Researcher: The target is a co-chaperone DjlA N-terminal domain-containing protein from Pseudomonadota: MLARRELDAQEALVCTMVLVAAADGRMSDREIGVMSGLVQTLPVFHTFSSEQLQSATGMAAELLGQEDGLAQAARLIRAALGDRLRETAYALACEVIAADHAVGQTALQMLDFVRTELHLDPLVAAALERGVRARYQTA

The starting binder is a nanobody, numbered sequentially along its chain: QVQLVESGGGLVQPGGSLRLSCAASRSISGFVAVGWYRQAPGKERESVASHVLGRFEHYADSVKGRFTISRDNAKNTVYLQMNSLKPEDTAVYYCTTKDVFPPRRSWGQGTQVTVSS

The two are predicted to dock like this:
Amino acid sequence: MLARRELDAQEALVCTMVLVAAADGRMSDREIGVMSGLVQTLPVFHTFSSEQLQSATGMAAELLGQEDGLAQAARLIRAALGDRLRETAYALACEVIAADHAVGQTALQMLDFVRTELHLDPLVAAALERGVRARYQTA
Amino acid sequence: QVQLVESGGGLVQPGGSLRLSCAASRSISGFVAVGWYRQAPGKERESVASHVLGRFEHYADSVKGRFTISRDNAKNTVYLQMNSLKPEDTAVYYCTTKDVFPPRRSWGQGTQVTVSS
């Protein structure tokens, strides 16, 4: 089974974070820790267990390994998320990038891909980017 | 683009083992997936094993418990250890890599594995 027919909203949010975390071809322990922290603390993940996070992350990884997996991931994410949660997905993608403190060109390309595929208003996307970035700035 | 060269194929009896190697012309640590596909005569190419995001191993159901994928990033080499081989495993085995952006898959030339008495 190369592609799932459907994701639920929580799975789609995790998949979005995996896309951005995996932009350079691998996920570090630090990136996994960031995702775990977000899942443990954010209201949208209420009742979402660490086992569910592991399962959703593995599913996203399997999808990315497939021939047209990036396009399939975008389709599944878009289908699973209404307008409000698309904004949430983008904010979470921004969180994964911001926690890194160093942003590679591939990660920025993936963030732009996510913004485009979720059909986000550019002004909304920019506001989310800046708001999340502000949380990670240092003196 | 990456060049991929497989080796280690051959003829082996049922129950035997082979270890396939895939030498890459550049670093494999940047690919979202590295792995092995196989194609038996008259059949479609199918995924056998993959190593995704540097941490997730996936296997076809038909090879779980018998085949193990591994990699040596320092040598830019991907391996497939094949144990308890069956006649059904007879195929050309292809090494493959997949990029994230642009989404692009590269293939090796293939190495023949034949499992026969």

What does the site look like?

Modeller: It includes a target loop from Asp24 to Ser28, a helical stretch around Ala61, an acidic loop from Gln66 to Asp68, and helical residues such as Ala22, Leu70 and Met110. Every structure here, and every gain, loss or unchanged result, is a computed estimate rather than a measurement.

Researcher: What does R55Y do in the binder's CDR2?

Modeller: It is predicted to be deleterious. Neither this variant nor the starting design has a reliable placement on the target, so contacts cannot explain why.

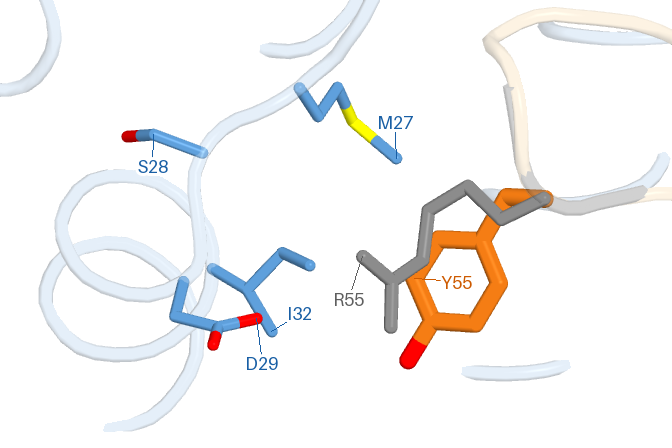
R55Y near target Met27, Asp29 and Ile32, with the old side chain gray, the new one orange and target residues blue. In every panel, a dashed line is a polar contact in that particular model; the text counts only contacts that most of the models share.

Researcher: And V100L/P103R in CDR3?

Modeller: This variant ranks higher and becomes the current lead. A credible pose emerges, with both Leu100 and Arg103 against target Leu70. The longer side chains may reach that hydrophobic surface better, though their contributions cannot be separated.

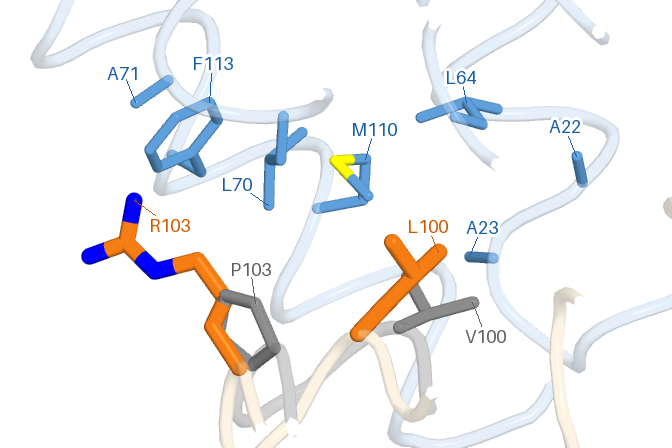
V100L/P103R with target Ala22, Leu64, Leu70 and Met110.

Researcher: How does L53M/R55L/K98R compare?

Modeller: It ranks far lower, and its placement is uncertain. In the current lead, binder Leu53 nestles against target Ala22, Gly25, Met27 and Ala61, with a backbone-to-backbone hydrogen bond to Met27. Binder Arg55 hydrogen-bonds to the Met27 backbone and forms a salt bridge with target Asp29, while binder Lys98 rests on target Gly65 and Gln66. Leucine cannot supply Arg55's polar bonds, which is one plausible cause.

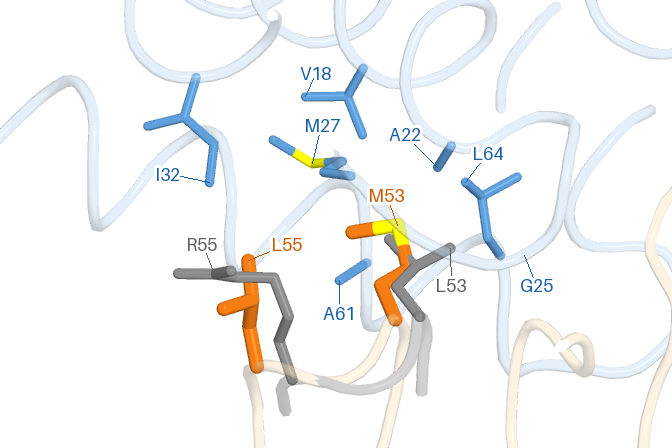
L53M/R55L with target Ala22, Met27, Ile32 and Ala61.

Researcher: What about L53V/R55Q?

Modeller: The pair is expected to hurt, and again no dependable pose results. Valine has less reach than leucine, and glutamine can hydrogen-bond but has no charge to offer target Asp29. Either could matter.

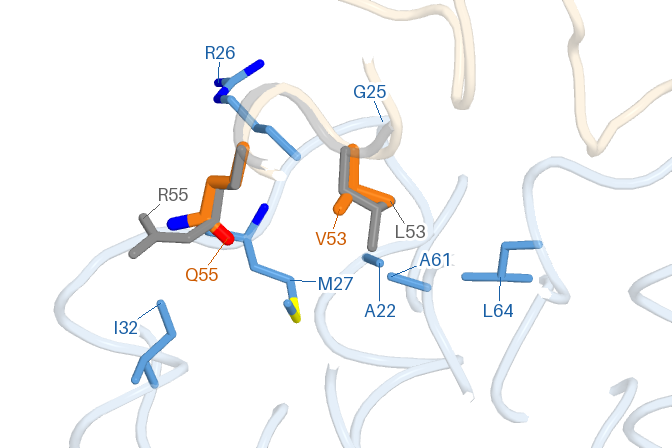
L53V/R55Q with target Ala22, Gly25, Met27 and Ile32.

Researcher: And S29R/L53F/R55Q?

Modeller: That is expected to be a much weaker binder, with no clear placement. Binder Ser29 in CDR1 only grazes target Asp24, Gly25 and Arg26, so an arginine there might meet crowding or repulsion from Arg26. The variant also enlarges Leu53 and removes Arg55's charge, leaving the cause open.

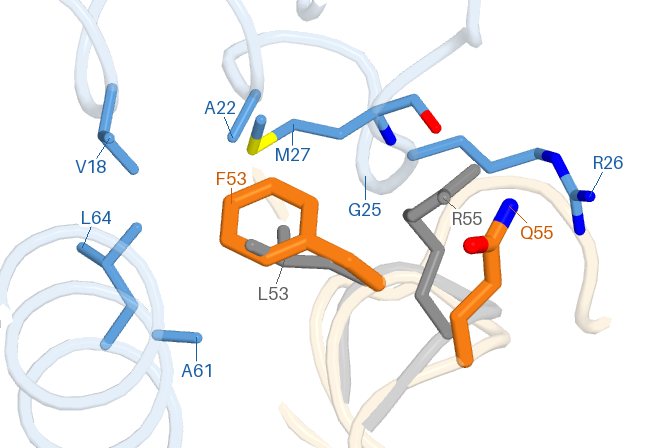
L53F/R55Q laid onto the earlier design's pose, with target Ala22, Arg26, Met27 and Ala61.

Researcher: What happens with G54Q?

Modeller: It is predicted to be beneficial, and the current lead now carries it. Binder Gly54 hardly reaches target Gly25, whereas glutamine lies against target Arg26. The gain probably comes from giving that arginine a neutral, flexible side chain to rest on.

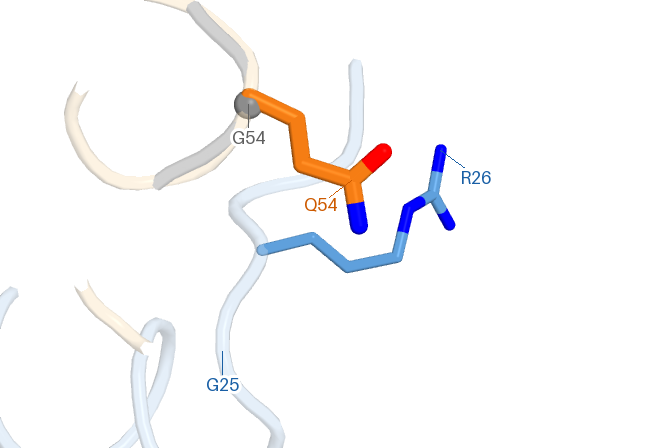
G54Q with target Gly25 and Arg26.

Researcher: How does G30L/R55G/R105L fare?

Modeller: It ranks much lower, and the pose becomes unreliable. Both binder arginines have polar roles: Arg55 with target Met27 and Asp29, and Arg105 with the backbone of target Gly65. Neither new side chain can take over. Leucine also adds bulk where binder Gly30 skims target Asp24 and Gly25.

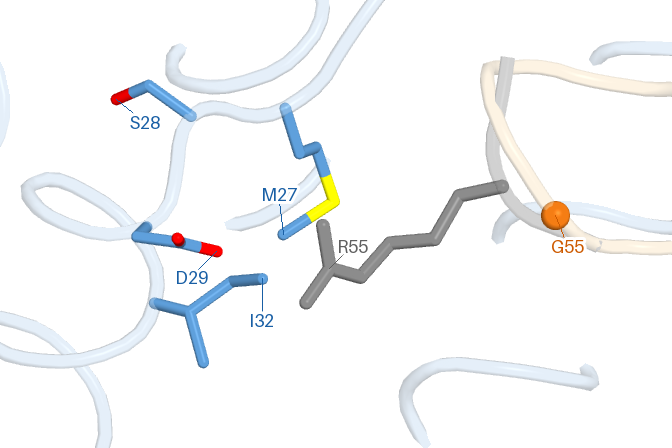
R55G with target Met27, Ser28, Asp29 and Ile32.

Researcher: And L53Y/R55S/F56Y?

Modeller: These are predicted to be strongly deleterious, leaving no trustworthy placement. Binder Leu53 and Phe56 both lie on target Ala61, with Phe56 also covering Thr57. Tyrosines would bring hydroxyls to this largely nonpolar surface, and serine cannot replace Arg55's salt bridge. Any of these could contribute.

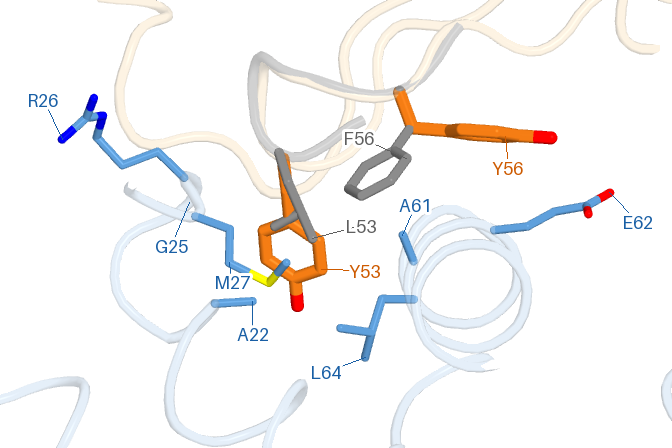
L53Y/F56Y laid onto the earlier design's pose, with target Ala22, Met27, Ala61 and Glu62.

Researcher: What about L53F/H58Y?

Modeller: It ranks lower, although the pose holds. Binder Phe53 keeps the backbone bond to target Met27 and reaches Val18 and Leu64, but leaves Gly25. Binder Tyr58 stays on target Glu62, as histidine does, and adds a hydrogen bond to the backbone of target Gly58. Binder Phe101 trades target Gln109 for Phe113. These contacts do not clearly explain the drop.

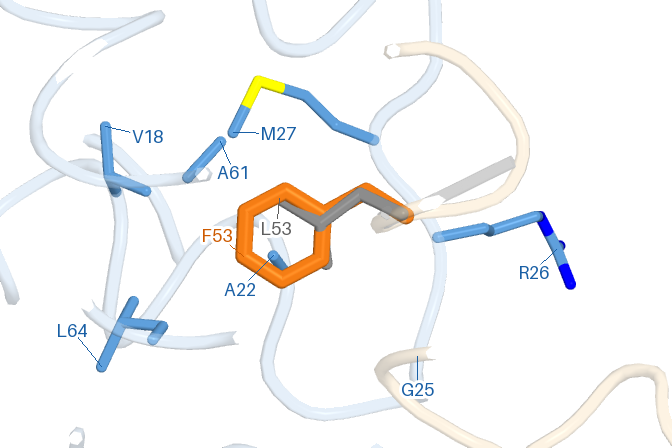
L53F with target Val18, Ala22, Met27 and Leu64.

Researcher: And V32L/A33G/R55P?

Modeller: They are expected to hurt badly, and no convincing pose remains. Binder Val32 and Ala33 only brush the target, around Leu64 and Gly65. Proline removes Arg55's polar bonds and may distort CDR2, but the other replacements could also unsettle the nanobody.

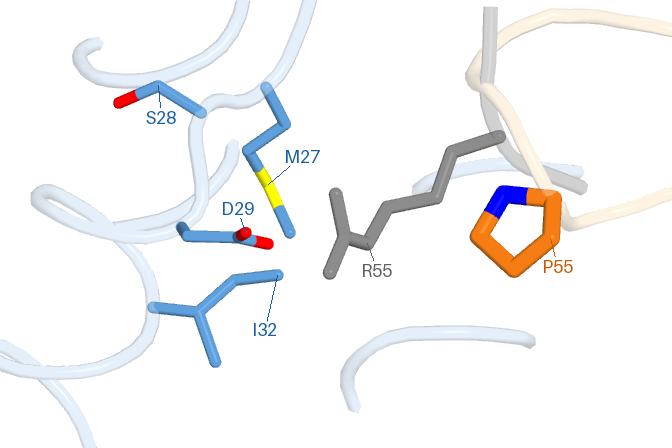
R55P laid onto the earlier design's pose, with target Met27, Asp29 and Ile32.

Researcher: What is the effect of A33S/L53M?

Modeller: The variant is expected to be a weaker binder. Binder Ser33 stays at the fringe of target Gly65, like alanine. Binder Met53 keeps the backbone bond and reaches target Val18, but gives up Gly25 and Arg26, while binder His58 gains target Ala61. Looser contact with the target loop may be the cost, though serine could also be responsible.

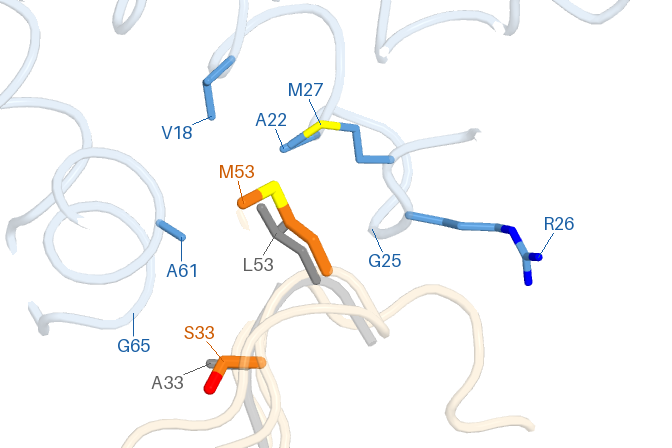
A33S/L53M with target Val18, Ala22, Met27 and Gly65.

Researcher: And F31L in CDR1?

Modeller: It is predicted to be neutral, so the current lead stands. Either side chain only skims target Gly25, suggesting that the ring contributes little to the interface.

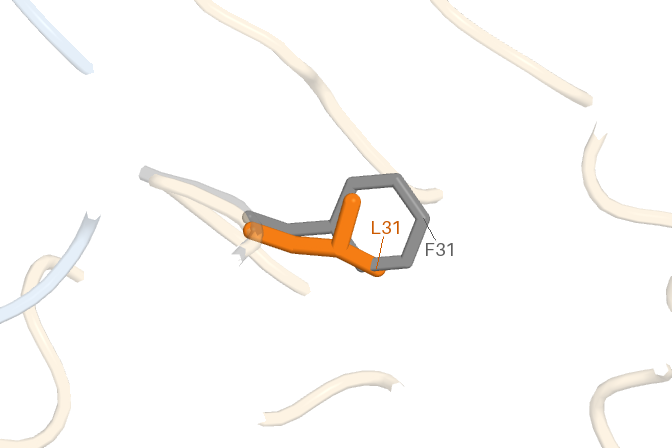
F31L, with no target residue close enough to be drawn.

Researcher: How about V32S/Q54W?

Modeller: It ranks far lower and cannot be placed with confidence. Tryptophan may be too bulky where binder Gln54 meets target Arg26. Serine also removes the small hydrophobic side chain of binder Val32 near target Leu64, so neither can be singled out.

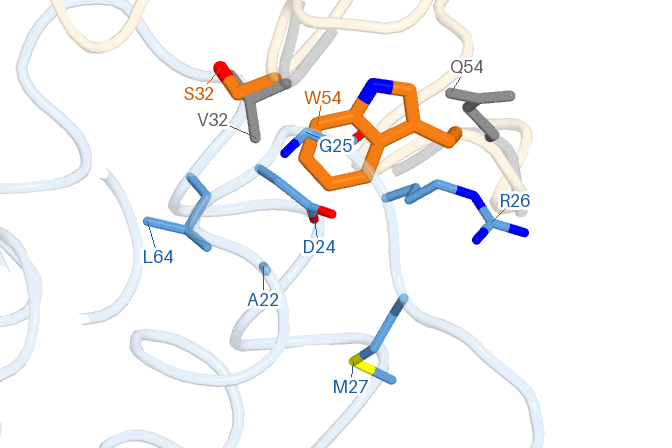
V32S/Q54W laid onto the earlier design's pose, with target Gly25, Arg26 and Leu64.

Researcher: What does H58F/R103P do?

Modeller: It is predicted to be strongly beneficial and becomes the current lead. Binder Phe58 extends histidine's contact with target Glu62 to Ala61, plausibly because a nonpolar ring suits that helix face. The restored Pro103 gives up arginine's contact with target Leu70 and has no consistent partner. However, binder Leu100 gains target Met110, and binder Phe101 gains target Phe113. Proline may help by shaping CDR3, so the credit could be shared.

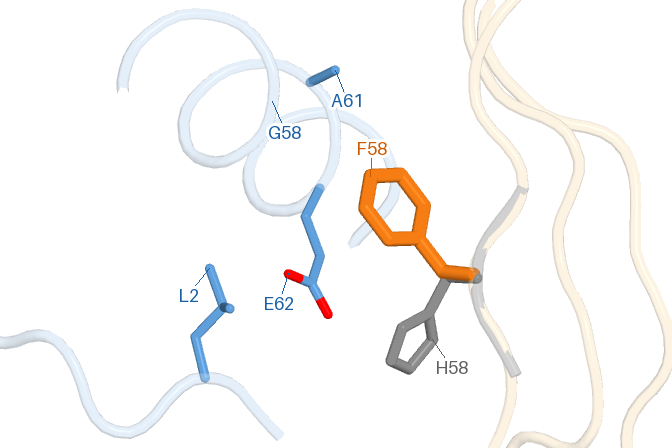
H58F with target Gly58, Ala61 and Glu62.

Researcher: And L53M/L100V/R105Y?

Modeller: This set is expected to help, and all three are carried forward. Binder Met53 gains target Val18 while leaving Gly25 and Ala61. Binder Val100 meets target Ala23 and Thr106, in place of leucine's Ala22, Leu64, Leu70 and Met110. Binder Tyr105 lies against target Glu67, without arginine's salt bridge to it or hydrogen bond to Gly65.

Binder Lys98 and Pro103 pick up target Leu64 and Leu70, respectively, though Lys98 loses a hydrogen bond to the Glu67 backbone. The gain is hard to read from these exchanges. Since methionine also appears in variants that rank lower, CDR3 repacking may be the source.

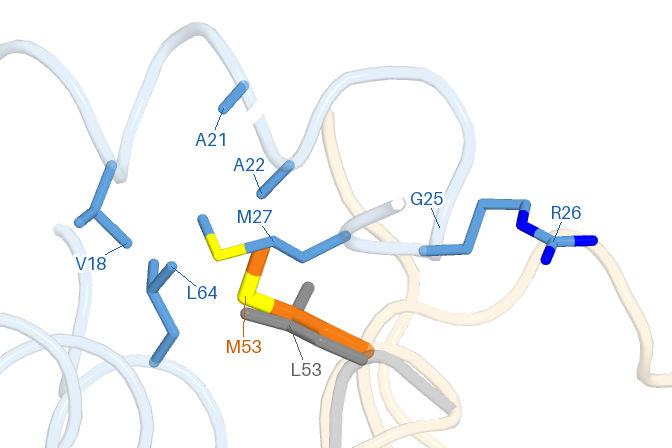
L53M with target Val18, Ala22, Arg26 and Met27.

Researcher: What about M53L/P102S/Y105H?

Modeller: It ranks higher and takes over as the current lead. Binder Leu53 gives up target Val18 and recovers Gly25 and Ala61. Binder His105 hydrogen-bonds to target Glu67 and the Gly65 backbone, and lies along Gln66, so it seems better matched to this loop than tyrosine.

Binder Ser102, like the proline it replaces, has no stable contact, but may let CDR3 relax. Binder Pro103 gains a backbone hydrogen bond with target Asp68, and binder Val100 reaches target Met110, while binder Lys98 loses its packing against Leu64 through Gln66. No single replacement can claim the gain.

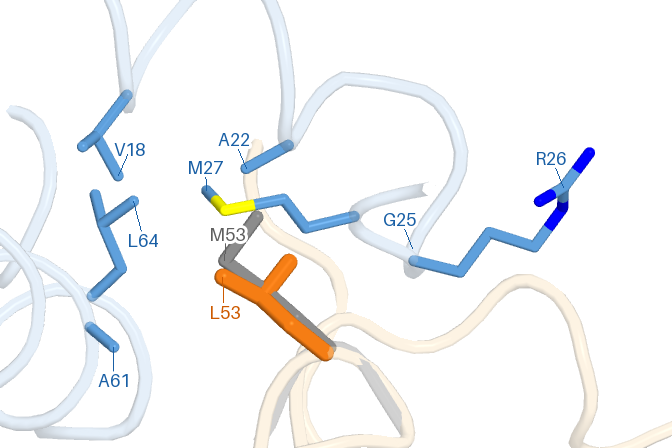
M53L with target Ala22, Gly25, Met27 and Ala61.

Researcher: Which design is best overall?

Modeller: That one, with this sequence: QVQLVESGGGLVQPGGSLRLSCAASRSISGFVAVGWYRQAPGKERESVASHVLQRFEFYADSVKGRFTISRDNAKNTVYLQMNSLKPEDTAVYYCTTKDVFSPRHSWGQGTQVTVSS

It ranks far above the start and has a confidently predicted interface. Its net replacements are G54Q/H58F/P102S/R105H, since positions 53, 100 and 103 return to their original residues.

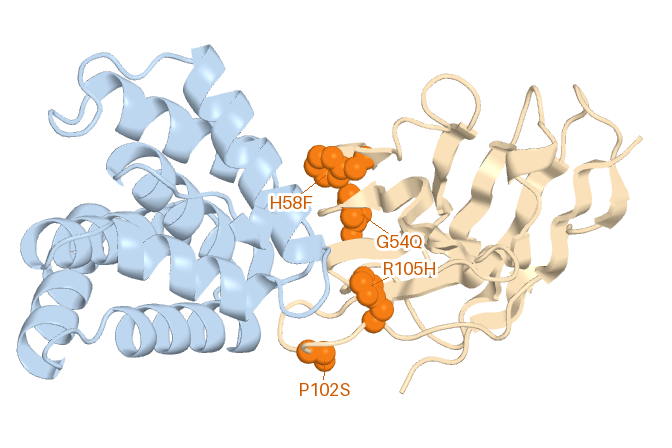
The final complex, with the target pale blue, the binder pale orange and side chains that differ from the start as orange spheres.

Researcher: So what does this target want from a binder?

Modeller: The predictions favor a CDR2 that fits against the target loop around Met27 and the helix around Ala61. Binder position 53 suits a medium-sized hydrophobic residue such as leucine, with its backbone bonded to Met27. Glutamine at 54 rests on target Arg26, and arginine at 55 pairs with target Asp29. Phenylalanines at 56 and 58 cover the helix face.

In CDR3, they favor hydrophobic residues at 100 and 101 against target Met110, with Phe101 also covering Leu70, Thr106 and Gln109. The target's acidic loop takes polar partners: the backbone of binder Pro103 for Asp68, and binder Arg104 and His105 for Glu67.

The clearest thing to avoid is replacing binder Arg55, since every variant that does so ranks lower. Aromatic residues at 53, tryptophan at 54 and replacements of Val32 or Ala33 also look unfavorable, although that evidence comes entirely from combined replacements.